Fitting a minibinder to an Apea-like HEPN domain

A protein surface that mixes hydrocarbon with charge poses a double problem: a binder must cover the greasy side chains without leaving nearby charged groups stripped of water and unpaired. The Apea-like HEPN domain-containing protein from Enterobacterales offers such a site, formed by helices and an adjoining loop.

Target sequence: MARVHAIKRSGLHIDIDYVVHKKIALDRAVILRYSTKNPDYHADFVGLSEPEIEREKDLILKENDTTHCLLLLTAIEAIFRLDADQKYCNKKRDPLSRKIKEIYDKTKGEKIKLDDDLINTRMNEDDARLKKDYNDLKTCFKFRHWLAHGRYWHPKRIKNFYFDSILIVIDSILNSTKYNFEV

Starting 64-residue binder: MSYKKYLKKQIAKMAEKVYRRLKAKGLPVTIEGIKKVFKELGFPIDSDRTYQYILDFLKLEKLE

This is the structural model for those sequences.
């Protein structure tokens, strides 16, 4: 196993199942706090109307959705990067793995770009029916960039991506890909 | 596997919303009708797998 740039796995990367479970748990906690089942409901919301209480709940749930989009896309990035490393290290011969090898050899395994190198390569070698899904995923990572930098500009061609929509995109790729992810 | 269980529930909720809009607009329960409603509702998804899953769900739950 002699490789110049093999990824040394930290054991700390998050996976999709973890992100989903965490989002569900936090959403439920928010919903409980903003319901009359909360024993402190009246004290917590004194002076607020029911529409105002509902608006605060919706804003918090929206921000929880946003933060979990960041986590989800980070988990997805790790899936792509760990897979590419495994395919390169194991010298796989399939068309995707050969294209990954070309990229790694050209860059010496450094500065591998998620969008241009990994997503685009998979999109071009995978089932043509997944091209829409891969392009949507690339847009999701532009959305992540916008989220991670404080949402200070108006991104062009913004789609209304949210947690479930990103999950649909990656689930479609994971279940229909010709090239399994070796993570 | 647990994310898939969650996702199936979320897609079922989308399917119910799509169905109500199809009925309200007099559109047929077809891939093209579902796509049209997705655009109207502002869903960012353009996935044949998702459209087919919703179609299959609706045929089992609403049309049988």
């Amino acid at each position: 196993m002699a490789r110049v740039h093999a990824i040394k796995r930290s054991g700390l990367h998050i996976d999709i199942d973890y992100v989903v479970h965490k989002k569900i748990a936090l959403d439920r906690a928010v919903i409980l706090r903003y319901s009359t089942k909360n024993p402190d409901y009246h004290a917590d919301f004194v002076g607020l109307s029911e529409p105002e209480i509902e608006r605060e709940k919706d804003l918090i749930l929206k921000e929880n959705d946003t933060t979990h989009c960041l986590l989800l896309l980070t988990a997805i990035e790790a899936i792509f990067r760990l897979d590419a490393d495994q395919k390169y290290c194991n010298k796989k011969r399939d068309p995707l793995s050969r294209k990954i090898k070309e990229i790694y050899d050209k860059t010496k395994g450094e500065k591998i770009k998620l969008d241009d190198d990994l997503i685009n390569t998979r999109m071009n070698e995978d089932d043509a029916r997944l091209k829409k899904d891969y392009n949507d995923l690339k847009t999701c990572f532009k959305f992540r960039h916008w989220l991670a930098h404080g949402r200070y500009w108006h991104p062009k061609r913004i789609k209304n991506f949210y947690f479930d929509s990103i999950l649909i995109v990656i689930d479609s790729i994971l279940n229909s890909t010709k090239y399994n992810f070796e993570v | 596997m647990s994310y898939k269980k969650y996702l199936k529930k979320q897609i079922a909720k989308m399917a119910e919303k799509v169905y109500r809009r199809l009925k309200a607009k007099g559109l047929p329960v077809t891939i093209e009708g579902i796509k049209k409603v997705f655009k109207e509702l502002g869903f960012p998804i353009d996935s044949d797998r998702t459209y087919q899953y919703i179609l299959d769900f609706l045929k089992l739950e609403k049309l049988e």

All structures and binding changes here are computed by a model, and none is measured. Each variant is built on the best design so far, the incumbent, and compared with it.

At the start, the binder's first helix lays Y3, Y6 and L7 across a target patch that includes V20, L167 and I168. The binder loop carrying P44 and D46 meets the target around Y162 and K132, and the third helix follows alongside.

L7I makes predicted binding no different. In the binder's first helix, isoleucine packs against target L167, I168 and D171 just as leucine does. The site appears to accept either branching pattern in a hydrocarbon of this size.

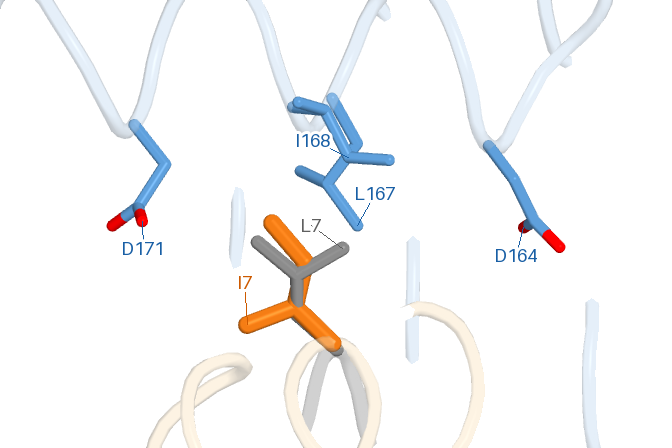
L7I beside target D164, L167, I168 and D171, with the old side chain gray, the new one orange and target residues blue. Throughout, dashed lines are the polar contacts of just the one model drawn; the text goes by what most predictions agree on, which may be fewer bonds.

Under the L7E variant, interaction with the target is predicted to be strongly disfavored. No reliable pose emerges, so there are no new contacts to read. A carboxylate would plausibly suffer here, pressed against the hydrocarbon of target L167 and I168 and repelled by D171.

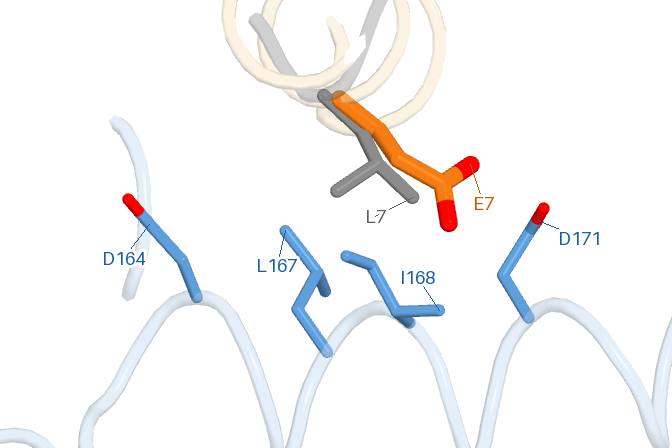
L7E with target D164, L167, I168 and D171.

Against the incumbent, the Y3L variant loses on predicted affinity. Near the start of the first helix, tyrosine spans target I16, V20, L167 and D171, hydrogen bonding to D171 and, through its backbone, to D17. Leucine retains only L167, and the binder shifts. Hydrophobicity alone seems a poor substitute for a broad ring with a polar tip.

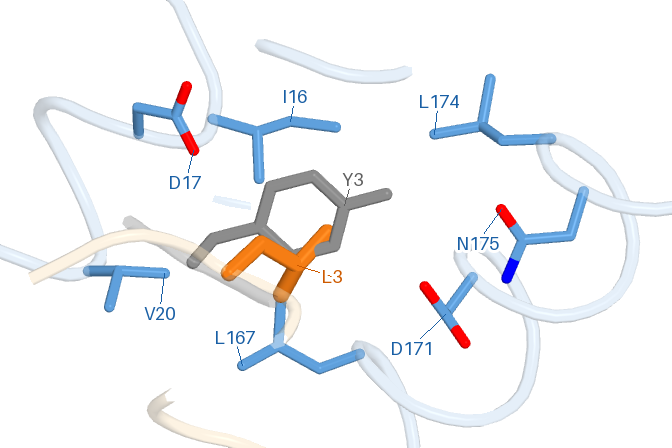
Y3L with target I16, D17, V20, L167, D171, L174 and N175.

Q52E likely favors complex formation. Glutamine in the binder's third helix has no lasting partner, whereas glutamate forms a salt bridge with target R129. Adding a complementary charge with almost no change in size probably explains the gain. This variant becomes the incumbent.

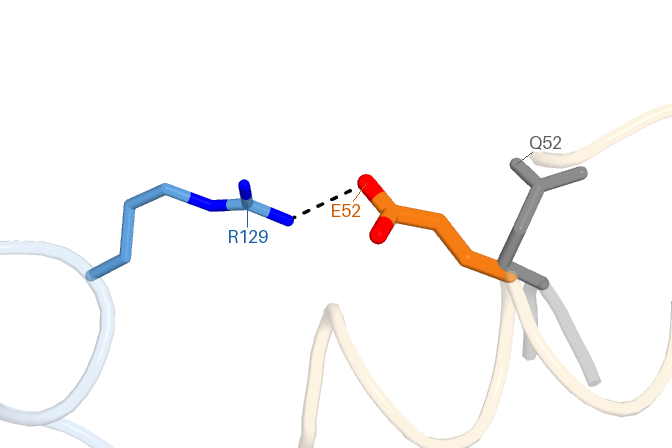
Q52E with target R129.

P44G makes modelled binding about the same. The binder's loop proline rests against target K159 through Y162 and S165, while glycine only grazes N160 and Y162. Either that packing contributes little, or changes elsewhere compensate, such as a new salt bridge from binder R49 to target D133. Proline stays.

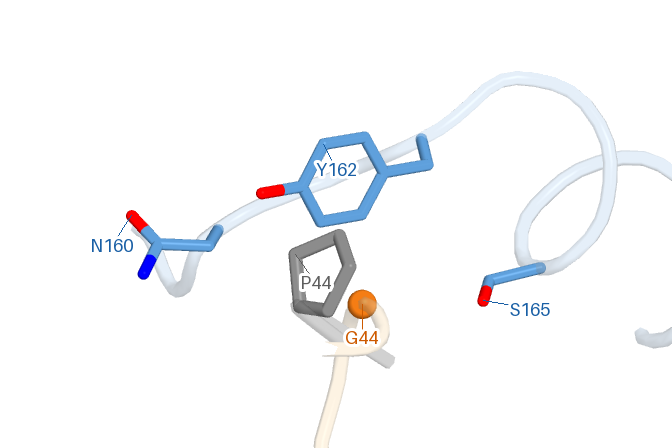
P44G with target N160, Y162 and S165, the old binder overlaid on the new pose.

With Y6T and D46R together, interaction with the target is expected to be heavily disfavored. In the first helix, threonine still touches target V20 and I24 but loses tyrosine's packing on L167 and D164 and its hydrogen bond to D164. In the loop, arginine gives up aspartate's salt bridge with target K132 and lies near the positive R157. The pose moves. Lost coverage and repulsion could both hurt, and their shares cannot be separated.

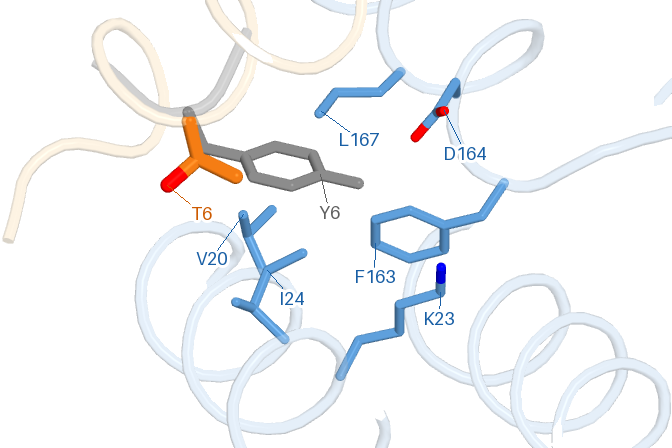
Y6T with target V20, K23, I24, F163, D164 and L167.

Set against the incumbent, I11V ties on computed affinity. Both side chains reach from the first helix to target I168, so the extra carbon of isoleucine appears dispensable. The swap is not retained.

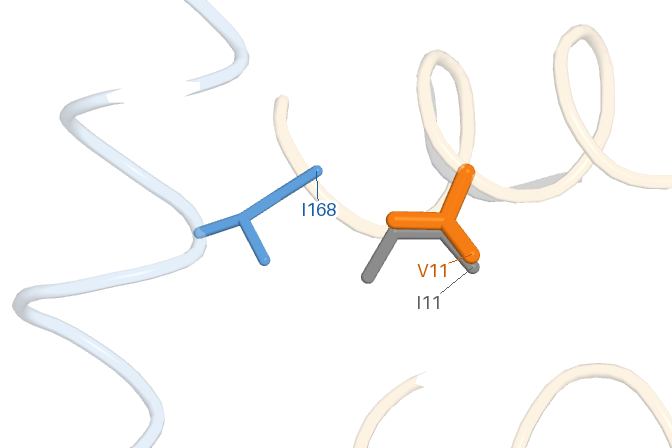
I11V with target I168.

Pairing L7Y with I45Y likely disfavors complex formation. Binder Y7 hydrogen bonds to target D171 but loses leucine's hold on L167 and I168. In the loop, Y45 keeps target S165 and trades I168 for Y162. The bulkier rings may fit the aliphatic patch poorly, though neither swap can be blamed individually.

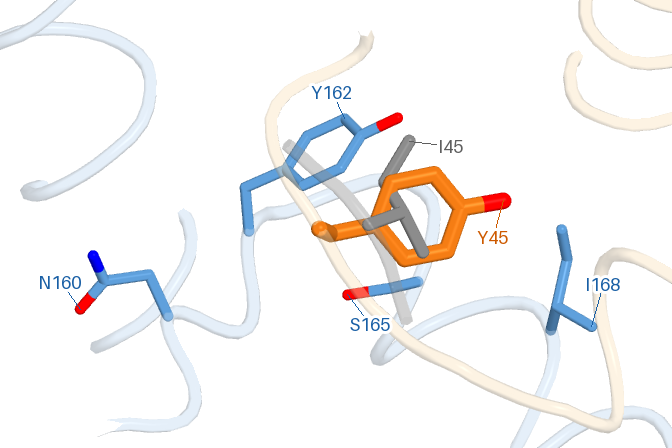
I45Y with target N160, Y162, S165 and I168, the old binder superposed on the new pose.

Q10K leaves predicted binding strength roughly unchanged. Glutamine in the first helix hydrogen bonds to target D164. Lysine keeps the packing there but loses that bond and forms no salt bridge, and the pose shifts. Opposite charges can be neighbors without pairing.

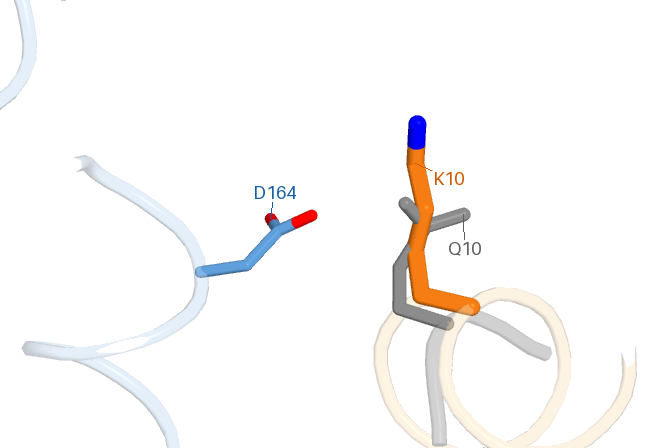
Q10K with target D164.

Under the Q10R variant, the modelled interaction is also essentially unaffected. Arginine does form a salt bridge with target D164, but it replaces an existing hydrogen bond, and the cost of removing water from the charges may cancel any benefit. The incumbent keeps Q10.

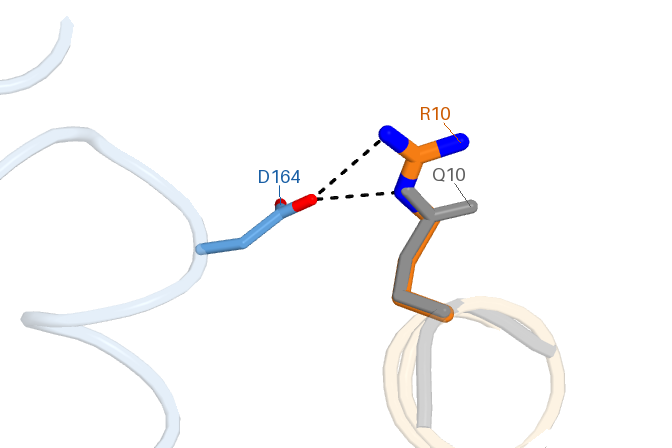
Q10R with target D164.

Compared with the incumbent, K35L draws level on predicted affinity. Lysine in the binder's second helix lies near target K132, a potential repulsion. Leucine removes the charge but finds no stable contact, suggesting that the repulsion costs little.

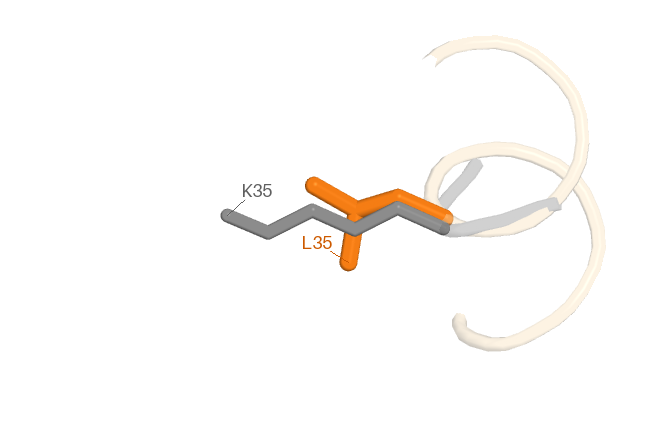
K35L, with the old binder overlaid on the new pose and no target residue near enough to draw.

K35Y likely leaves complex formation unaffected. Tyrosine also removes the charge near target K132 without finding a partner, although the binder repositions. Position 35 seems too peripheral for its chemistry to matter much, and lysine remains.

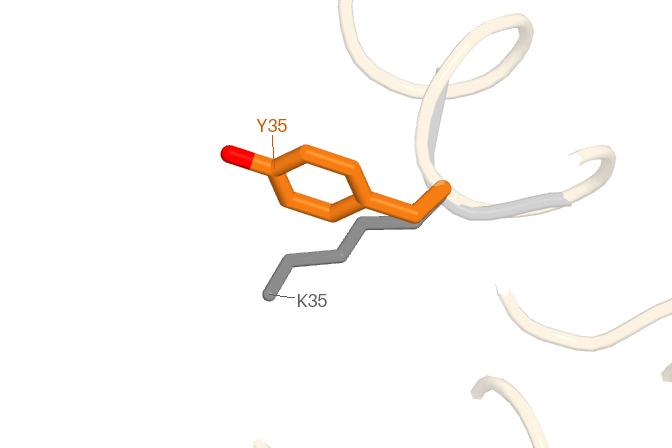
K35Y, with the old binder superposed on the new pose and no target residue in drawing range.

D48R makes computed binding no different. Aspartate in the third helix only brushes target R129 and K132, and arginine holds no consistent contact. Such loose engagement may be why even a charge reversal is tolerated. The incumbent stands.

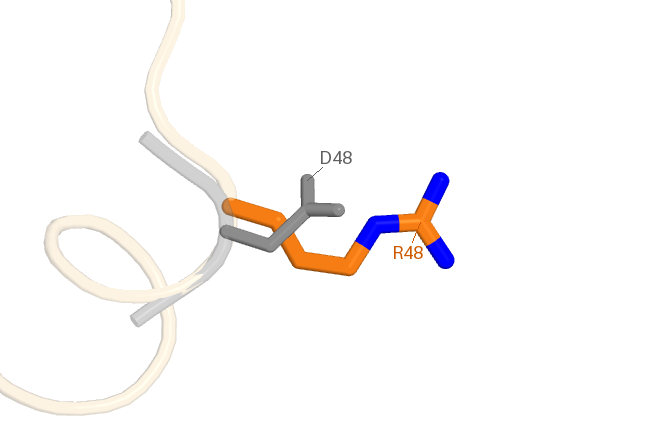
D48R, with the old binder laid over the new pose and no target residue close enough to show.

With D46S and S47L together, interaction with the target is predicted to be favored. In the binder loop, S46 gives up aspartate's salt bridge with target K132 and backbone bond to D136, and hydrogen bonds to Y162 instead. Position 47 exchanges serine's hydrogen bond to target D133 for leucine packing against D136, N160, F161, S165 and V169, plus a backbone bond to S165.

The pose shifts, and binder R49 now pairs with target D133, though that also happens in variants that tie or lose. Burying leucine is an appealing explanation, perhaps helped by a small neighbor, but the credit belongs to the pair. Both swaps enter the incumbent.

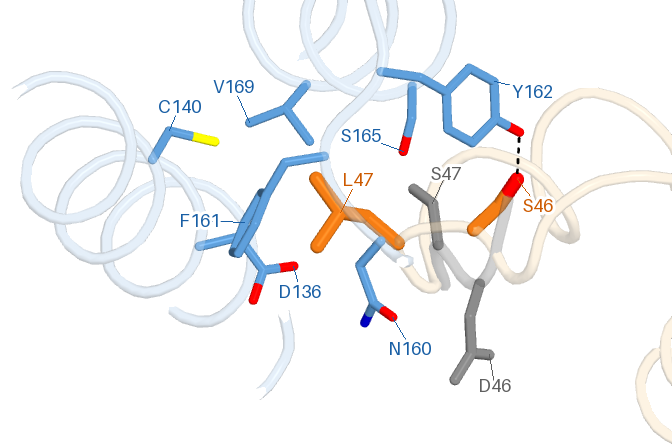
D46S and S47L with target D136, C140, N160, F161, Y162, S165 and V169, the old binder overlaid on the new pose.

Against this incumbent, the V18A variant wins on predicted affinity. Neither valine nor alanine at this first-helix position makes steady contact with the target, so direct contacts do not explain the result. The binder loop does rearrange: S46 switches its hydrogen bond from target Y162 to the K159 backbone, and the P44 backbone bonds to Y162. Alanine suits helices better than valine and may alter the binder's internal packing, but that is conjecture. The swap is kept.

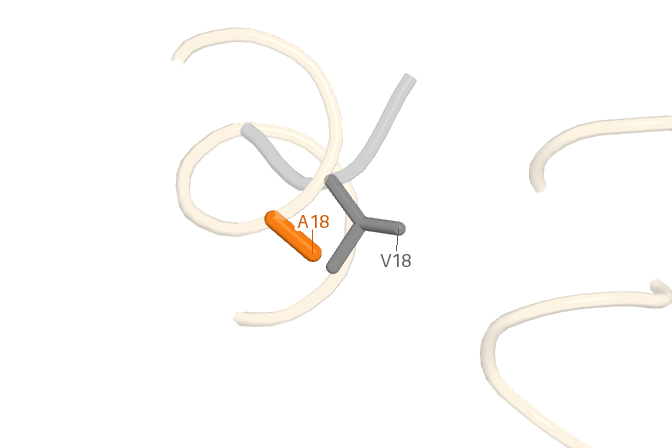
V18A, with no target residue near enough to draw.

The best design overall carries V18A, D46S, S47L and Q52E. Its predicted binding is far better than that of the starting design, and its interface is modelled with confidence.

Final sequence: MSYKKYLKKQIAKMAEKAYRRLKAKGLPVTIEGIKKVFKELGFPISLDRTYEYILDFLKLEKLE

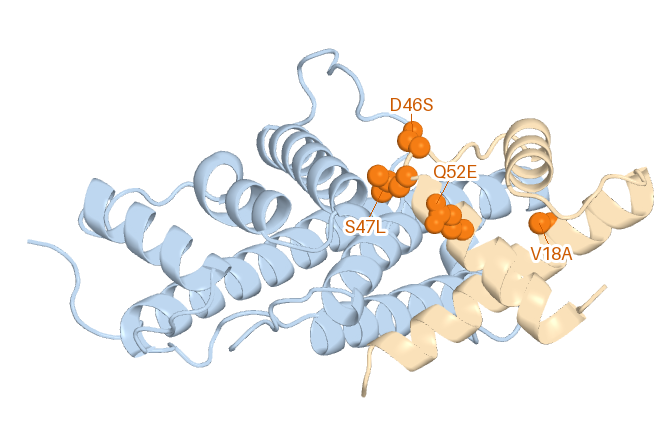
The final complex, with the target pale blue, the binder pale orange and side chains that differ from the start as orange spheres.

For this target, the predictions favor a first helix that covers the hydrophobic patch while bonding to its acidic edges. That means tyrosine at binder position 3, reaching target D171, probably tyrosine at 6, reaching D164, and leucine or isoleucine at 7, over L167 and I168. In the loop, they favor a small polar residue at 46 together with leucine at 47, which ends up among target C140, F161, I166 and V169. In the third helix, binder R49 pairs with target D133, while T50 and Y53 cover I168, though none of these is tested by a swap.

The predictions also favor alanine at binder position 18 and glutamate at 52, although the latter's bridge to target R129 is not among the final design's steady contacts. Positions 10, 11, 35, 44 and 48 tolerate the swaps tried. They argue against an acid at 7, leucine in place of the ring at 3, threonine at 6 combined with arginine at 46, and tyrosines at both 7 and 45.